Reshaping a nanobody against a Pseudomonas tail fiber assembly protein

The starting design is a nanobody that lays its three binding loops, the CDRs, and part of its framework against a tail fiber assembly protein from Pseudomonas. All structures and binding outcomes here are computed, not measured.

The target sequence: MSYAVRNDKQGWRAVSGPDDIGPDEWYCLESPPAPTPLPPTTHELAVYAVQERDQLLASATNRMGPLQDAIDEGVATADEVTRLKLWKQYRIALNRIEHQDGFPATVLWPVVPE

The starting nanobody: QVQLVESGGGLVQPGGSLRLSCAASGFPFSDLRMNWYRQVPGQGLEWVTSISQHGVPLYADSVKGRFTVSRDNPKSTVSLQMNSLKPEDTGVYYCMALRQEGSLEYHWGQGTQVTVSS

Computed backbone of the complex, before any changes:
Amino acid sequence: MSYAVRNDKQGWRAVSGPDDIGPDEWYCLESPPAPTPLPPTTHELAVYAVQERDQLLASATNRMGPLQDAIDEGVATADEVTRLKLWKQYRIALNRIEHQDGFPATVLWPVVPE
Amino acid sequence: QVQLVESGGGLVQPGGSLRLSCAASGFPFSDLRMNWYRQVPGQGLEWVTSISQHGVPLYADSVKGRFTVSRDNPKSTVSLQMNSLKPEDTGVYYCMALRQEGSLEYHWGQGTQVTVSS
Repeated sequence: MSYAVRNDKQGWRAVSGPDDIGPDEWYCLESPPAPTPLPPTTHELAVYAVQERDQLLASATNRMGPLQDAIDEGVATADEVTRLKLWKQYRIALNRIEHQDGFPATVLWPVVPE
Repeated sequence: QVQLVESGGGLVQPGGSLRLSCAASGFPFSDLRMNWYRQVPGQGLEWVTSISQHGVPLYADSVKGRFTVSRDNPKSTVSLQMNSLKPEDTGVYYCMALRQEGSLEYHWGQGTQVTVSS
């Protein structure tokens, strides 16, 4: 069994012979080397950050729903009104993570309201 | 420092099931996004699945509906339940831990072999 091993050391594929290798591969007749770890790509990091943001947005919406219901029914306490405002500010900050200087490699997440 | 140890690999017939496990140590596990990658013969290194710090999974299209990723934060483990296995799922499966807050950190395990063959 022969292999095309990626020059970036990120993997290999079986091939029939040296004519089957691509421009960024080298031909290997023996057991191919294990992949060398590389950092996640910028695209992967952005996908992960957006997923986390969307989950936090969904959680915030679930916490805000009963607070908004109390306001809509005219029975909200002052604390409930204040907490809803904090949750709204939290969601605004979440929507803006893509504008942070470190995005997507690092994200400074807003603090979850109590 | 973070250490990741995969286990649960083995030989299984097509249509069979395996459960992989990855035990993490040396870092607060609940802060980590956990990932599974595989090196499949005839393919490069391939992302398989990810599970966020909050337990929300993502799957590659090739494994959706067959694989389930889960995490157990008290035990600092992530698991990959693999059902309806196919020969093309054969490969070395790697666990990878990622932290994306403050500074970027990533750590790889050593891999566990999965072989699907009749």

Numbering runs sequentially along each chain, without an antibody scheme. CDR1 and CDR2 meet a target helix around Tyr48 to Gln55. CDR3 reaches that helix and the target's Pro104 to Trp109 stretch, while the framework rests near target Trp12, Pro35 and Pro37. Every substitution is in the nanobody, and each mutant is made from and compared with the reference, the best design so far.

Does p.Arg33Tyr/p.Leu98Val gain or lose predicted affinity? Arg33 in CDR1 hydrogen bonds to target Gln51 and the Tyr48 backbone, while Leu98 in CDR3 packs against target Pro40, Leu45 and Tyr48. The mutant loses heavily, and the starting design remains the reference. No reliable binding pose emerges. A rigid ring at 33 or a shorter side chain at 98 could fit poorly around target Tyr48, but the effects cannot be separated.

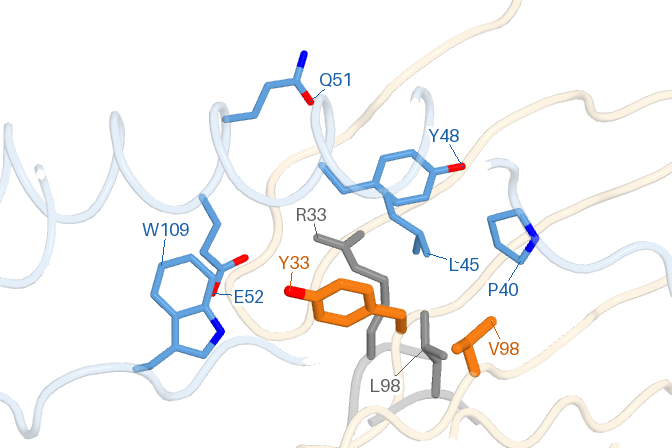
p.Arg33Tyr/p.Leu98Val near target Leu45, Tyr48 and Gln51, with old side chains gray, new ones orange and target residues blue. Here and below, any dashes link polar atoms that lie close in one sampled model; the text counts only contacts that most of the models share.

How does p.Glu101Lys/p.Gly102Tyr affect the computed favorability of binding? In CDR3, Glu101 lies against target Trp109, and Gly102 grazes target Thr106 and Val107. Favorability goes up, and this becomes the reference. Tyr102 packs against target Leu108, which Lys101 only brushes. Elsewhere, Arg33 trades its hydrogen bonds for a salt bridge to target Glu52, Ser52 bonds to that same glutamate, and His54 meets target Leu56. Covering a leucine with a ring plausibly helps, though neither substitution can take the credit alone.

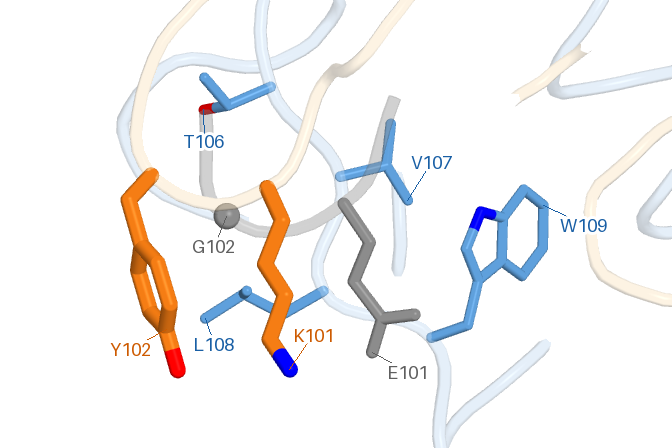
p.Glu101Lys/p.Gly102Tyr beside target Thr106, Val107, Leu108 and Trp109.

Does p.Arg33Thr make a weaker binder? Arg33 now leans on target Tyr48 and pairs with target Glu52. No, predicted binding is about the same, and the reference stays. Thr33 makes no lasting contact, so the salt bridge seems dispensable, perhaps because pairing charges barely repays the cost of stripping away their water.

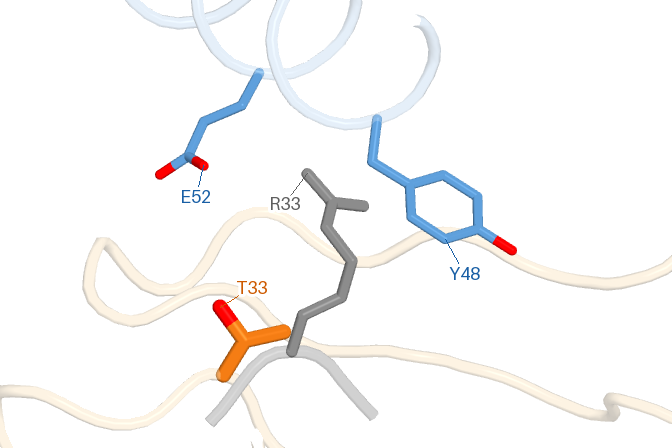
p.Arg33Thr beside target Tyr48 and Glu52.

Does affinity rise or fall with p.Leu58Met? Leu58 in CDR2 rests on target Tyr48 and Gln51. Neither: modelled affinity is roughly conserved, and leucine is kept. Methionine touches the same residues, as one might expect from a similarly sized nonpolar side chain.

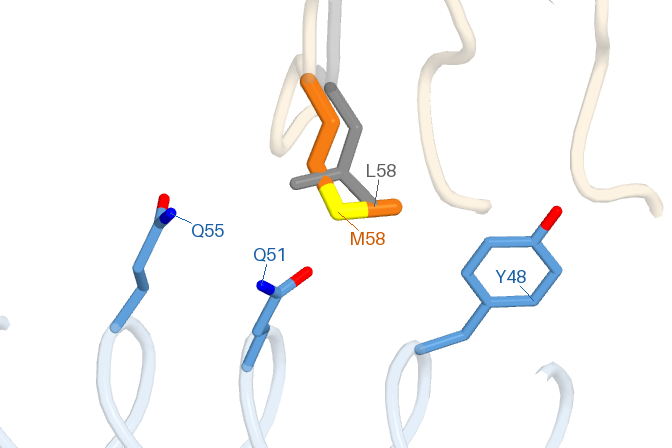
p.Leu58Met beside target Tyr48, Gln51 and Gln55.

What does p.Leu104Tyr do to the favorability of binding? Leu104 in CDR3 sits against target Leu45. Predicted favorability goes down, so leucine stays. Tyr104 keeps that contact and adds target Ala105, but Gln100 loses a hydrogen bond to the Ala105 backbone and His54 leaves target Trp109. The larger ring may nudge its neighbors out of place, although the contacts give no clear explanation.

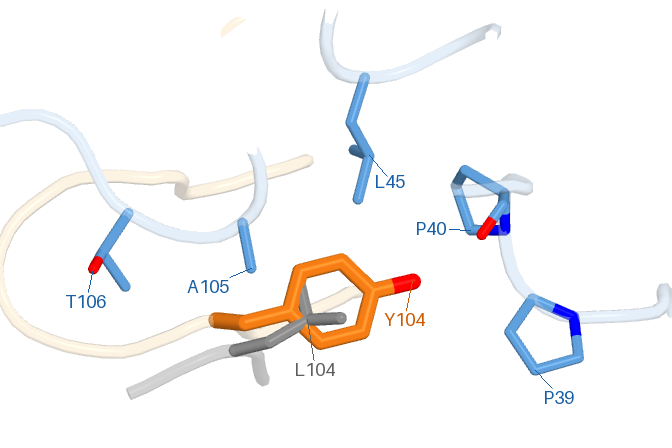
p.Leu104Tyr beside target Pro40, Leu45 and Ala105.

Is the nanobody weakened by p.Leu58Tyr, which replaces the leucine lying on target Tyr48 and Gln51? No, it is predicted to bind more strongly, and the mutant becomes the reference. Tyr58 packs against target Gln55 and hydrogen bonds to target Glu52, while the Arg33 salt bridge and Gln100's bond to the target Ala105 backbone disappear. Tyrosine probably suits this polar face of the helix because it offers both a packing surface and a hydroxyl.

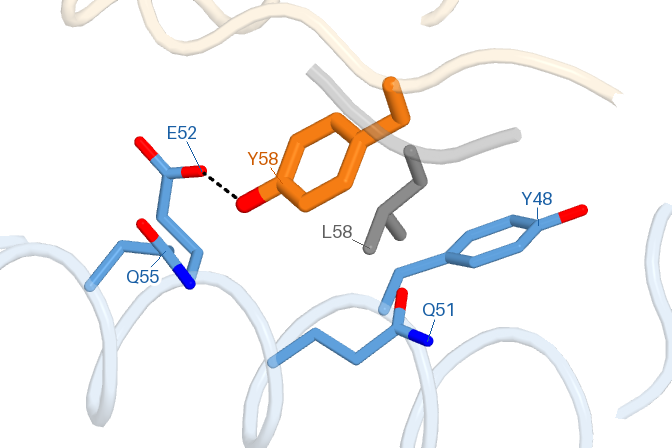
p.Leu58Tyr beside target Tyr48, Gln51, Glu52 and Gln55.

Does p.Arg33Tyr/p.Val56Ala gain or lose affinity? Arg33 contacts target Tyr48, and Val56 in CDR2 rests on target Glu52 and Gln55. Computed affinity drops sharply, and the pair is discarded. The mutant has no dependable pose. Tyr33 has now appeared in both such failures, which makes it suspect, but trimming valine to alanine could also remove useful packing.

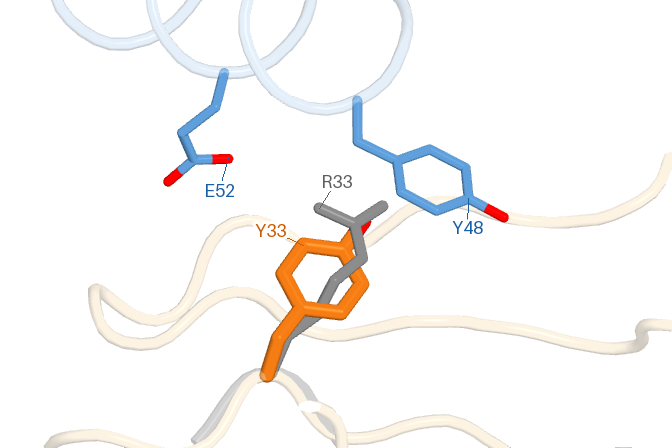
p.Arg33Tyr near target Tyr48 and Glu52, with the mutant laid onto the earlier design's pose.

How is binding affected by p.Tyr58Phe? Tyr58 hydrogen bonds to target Glu52 and packs against target Gln55. Binding is predicted to become less favorable, so tyrosine stays. Phe58 contacts target Gln51 instead, and Val56 loses touch with target Glu52. Since only the hydroxyl has been removed, its hydrogen bond likely accounts for much of tyrosine's advantage.

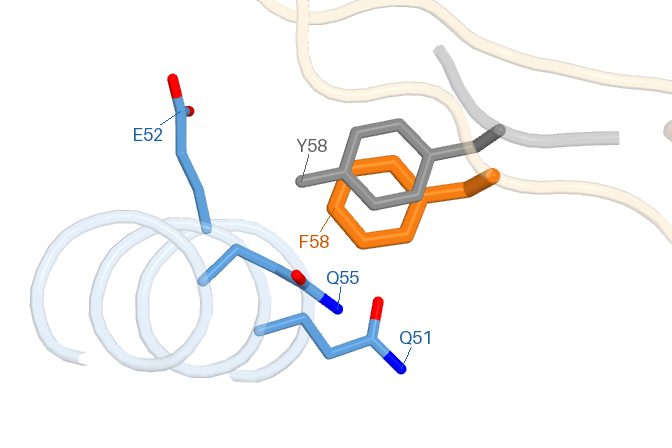
p.Tyr58Phe beside target Gln51, Glu52 and Gln55.

Does p.Leu98Ala/p.Tyr102Thr weaken binding? These CDR3 residues cover target Tyr48 and Leu108, respectively. Yes, predicted binding is far weaker, and the reference holds. No convincing pose is found. Both replacements are smaller, so lost nonpolar packing is a reasonable guess, without showing which site matters more.

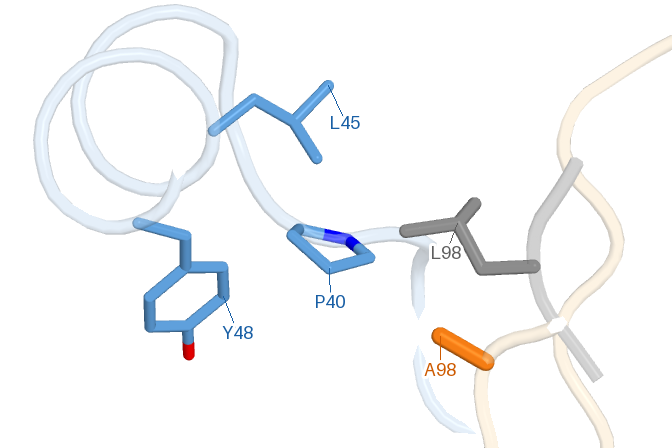
p.Leu98Ala beside target Pro40, Leu45 and Tyr48.

Is affinity gained or lost with p.Val56Ile? Val56 lies against target Glu52 and Gln55. The modelled gain is large, and this is the new reference. Ile56 packs against target Gln55 and Leu56, and Gln100 recovers its bond to the target Ala105 backbone. Isoleucine keeps valine's branched shape and adds a carbon, apparently enough to reach a nonpolar partner on the helix.

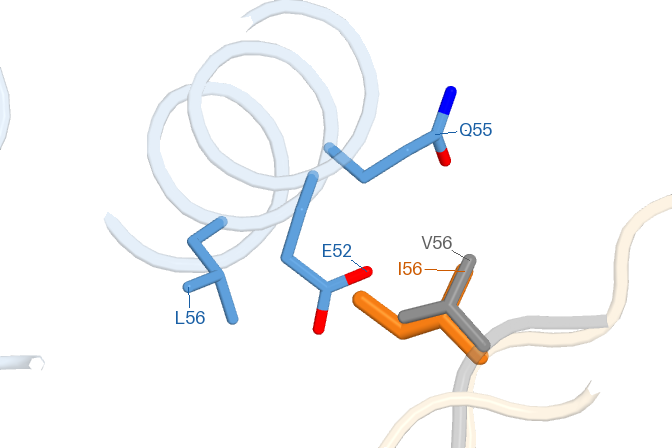
p.Val56Ile beside target Glu52, Gln55 and Leu56.

How does favorability respond to p.Tyr106Phe? Tyr106 in CDR3 lies on target Pro39. In the prediction it is essentially unaffected, and tyrosine is retained. Phe106 keeps the proline contact and adds target Leu38. Unlike at position 58, the ring seems to do the job without a hydroxyl.

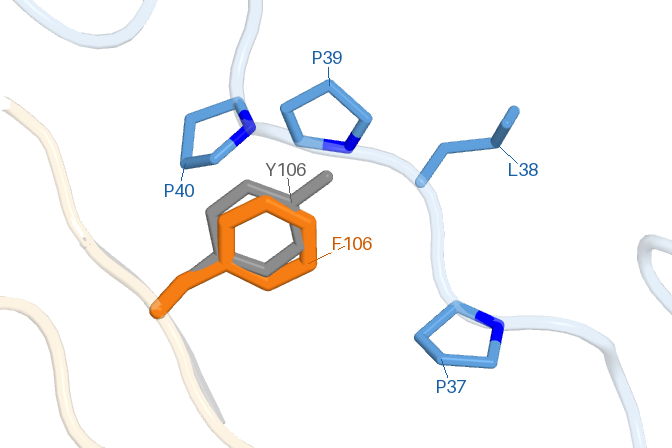
p.Tyr106Phe beside target Pro37, Leu38, Pro39 and Pro40.

Does p.Ser103Gly make the nanobody a weaker binder? Ser103 in CDR3 only skims target Thr106. No, computed binding hardly changes, and serine stays. The backbones of Gly103 and Leu104 gain hydrogen bonds to target Thr106 and Ala105, respectively. Meanwhile Tyr58 and Gln100 lose bonds to the target backbone, and Leu98 leaves target Tyr48. A more flexible loop may simply exchange one set of contacts for another.

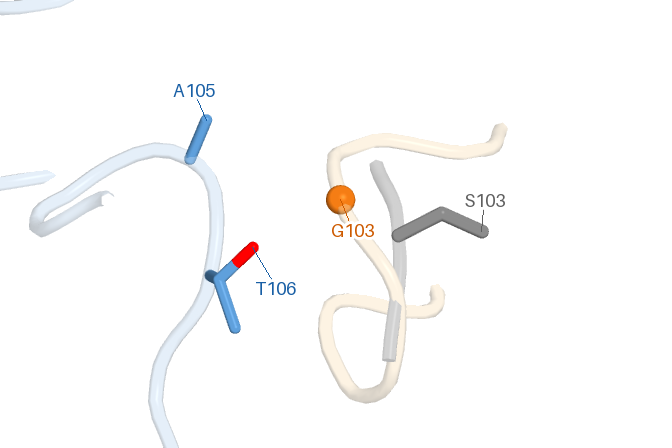
p.Ser103Gly beside target Ala105 and Thr106.

Does p.Ser52Asp raise or lower affinity? The nanobody's Ser52, in CDR2, hydrogen bonds to the target's Glu52. Predicted affinity falls steeply, and the substitution is dropped. The mutant finds no trustworthy pose. Aspartate replaces a hydrogen bond donor with a negative charge facing another negative charge, so repulsion is the likely cause.

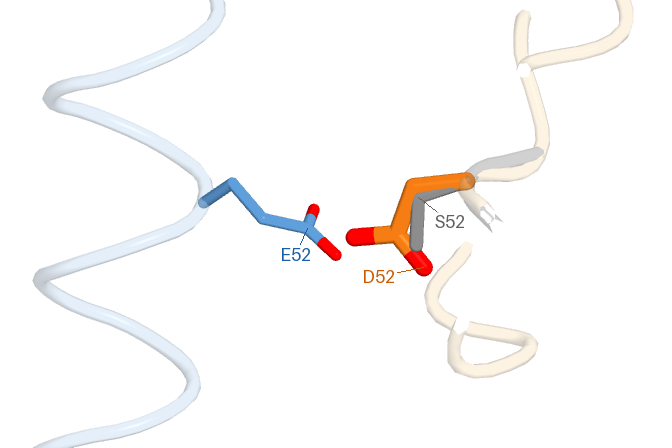
p.Ser52Asp near target Glu52, with the mutant laid onto the earlier design's pose.

What happens to the favorability of binding with p.Arg33Gly/p.Ile56Arg? Arg33 touches target Tyr48, and Ile56 touches target Gln55 and Leu56. Modelled favorability goes down a long way, leaving the reference in place. The pose becomes uncertain. Threonine's earlier tolerance at 33 points suspicion toward the long, charged Arg56 beside a target leucine, but glycine could also loosen CDR1.

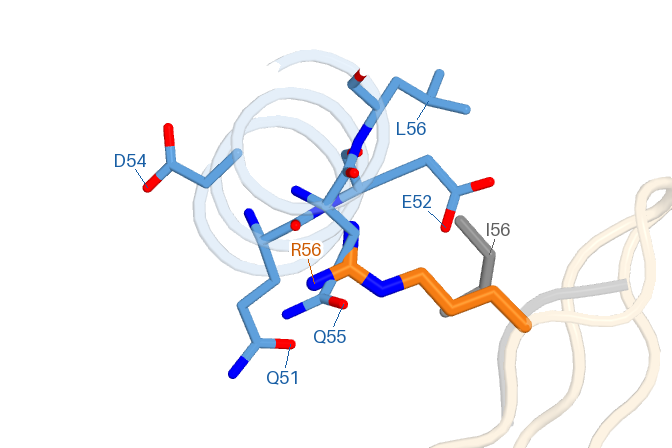
p.Ile56Arg near target Glu52, Gln55 and Leu56, with the mutant laid onto the earlier design's pose.

Is binding weaker with p.Gln100Ile/p.Lys101Tyr? Gln100 in CDR3 hydrogen bonds to the target backbone at Pro104, Ala105 and Val107, while Lys101 brushes target Thr106 to Leu108. Yes, it is predicted to be much weaker, and neither substitution is kept. Both new residues contact target Glu52 and Trp109 instead. Ser52 loses its bond to target Glu52, and His54 leaves target Leu56 and Trp109. The loop appears to have lost its anchor and moved into CDR2's territory, though either substitution could be responsible.

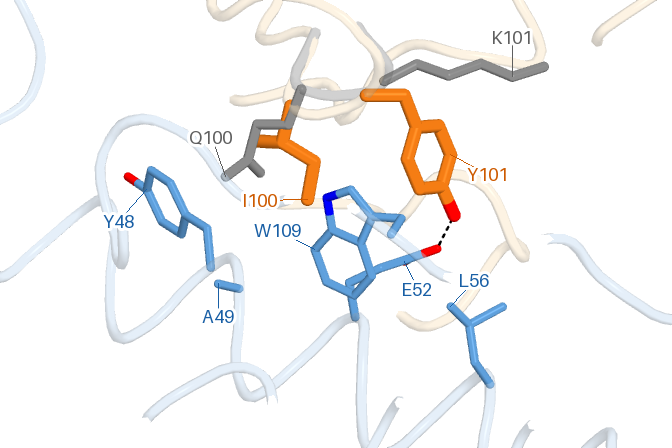
p.Gln100Ile/p.Lys101Tyr near target Tyr48, Glu52 and Trp109, with the old binder laid onto the new pose.

Does p.Gln100Phe/p.Tyr106Arg gain or lose affinity? Gln100 grips the target backbone from Pro104 to Val107, and Tyr106 covers target Pro39. The computed loss is large, and the reference stands. Phe100 packs against target Leu45 without glutamine's hydrogen bonds, and Arg106 only grazes target Pro37 to Pro40. Losing the amide, the ring on proline, or both could explain it.

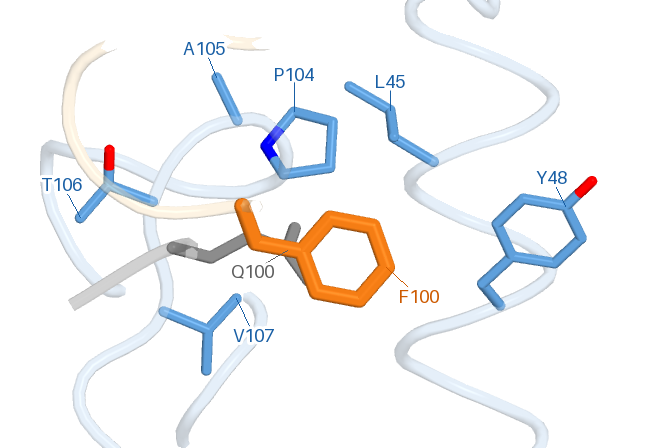
p.Gln100Phe beside target Leu45, Pro104, Ala105 and Val107.

The best design overall carries p.Val56Ile/p.Leu58Tyr/p.Glu101Lys/p.Gly102Tyr. It is predicted to bind far better than the starting nanobody, with moderate confidence in the modelled interface.

Its sequence: QVQLVESGGGLVQPGGSLRLSCAASGFPFSDLRMNWYRQVPGQGLEWVTSISQHGIPYYADSVKGRFTVSRDNPKSTVSLQMNSLKPEDTGVYYCMALRQKYSLEYHWGQGTQVTVSS

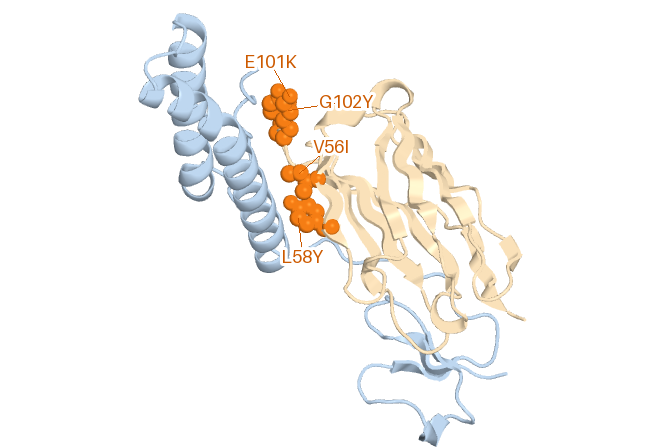
The whole final complex, with the target pale blue, the nanobody pale orange and side chains that differ from the start as orange spheres.

Against the target helix, the predictions favor hydrogen bond donors around Glu52, supplied by the nanobody's Ser52, His54 and Tyr58. Beside them, they favor isoleucine at 56, reaching target Gln55 and Leu56. The clearest things to avoid are an acid at nanobody position 52 and loss of the hydroxyl at 58.

In CDR3, they favor keeping Gln100 against the target backbone, Leu98 on target Tyr48, and Lys101 with Tyr102, although these were only ever changed in pairs. Leucine is preferred to tyrosine at 104, against target Leu45, and either tyrosine or phenylalanine serves at 106, over target Pro39. The framework's Gln39, Leu45 and Trp108 rest on target prolines but remain untested. Position 33 tolerates threonine and position 103 glycine, while tyrosine at 33, arginine at 56 or 106, and smaller residues at 98 deserve caution, having appeared only in paired substitutions with much weaker predicted binding.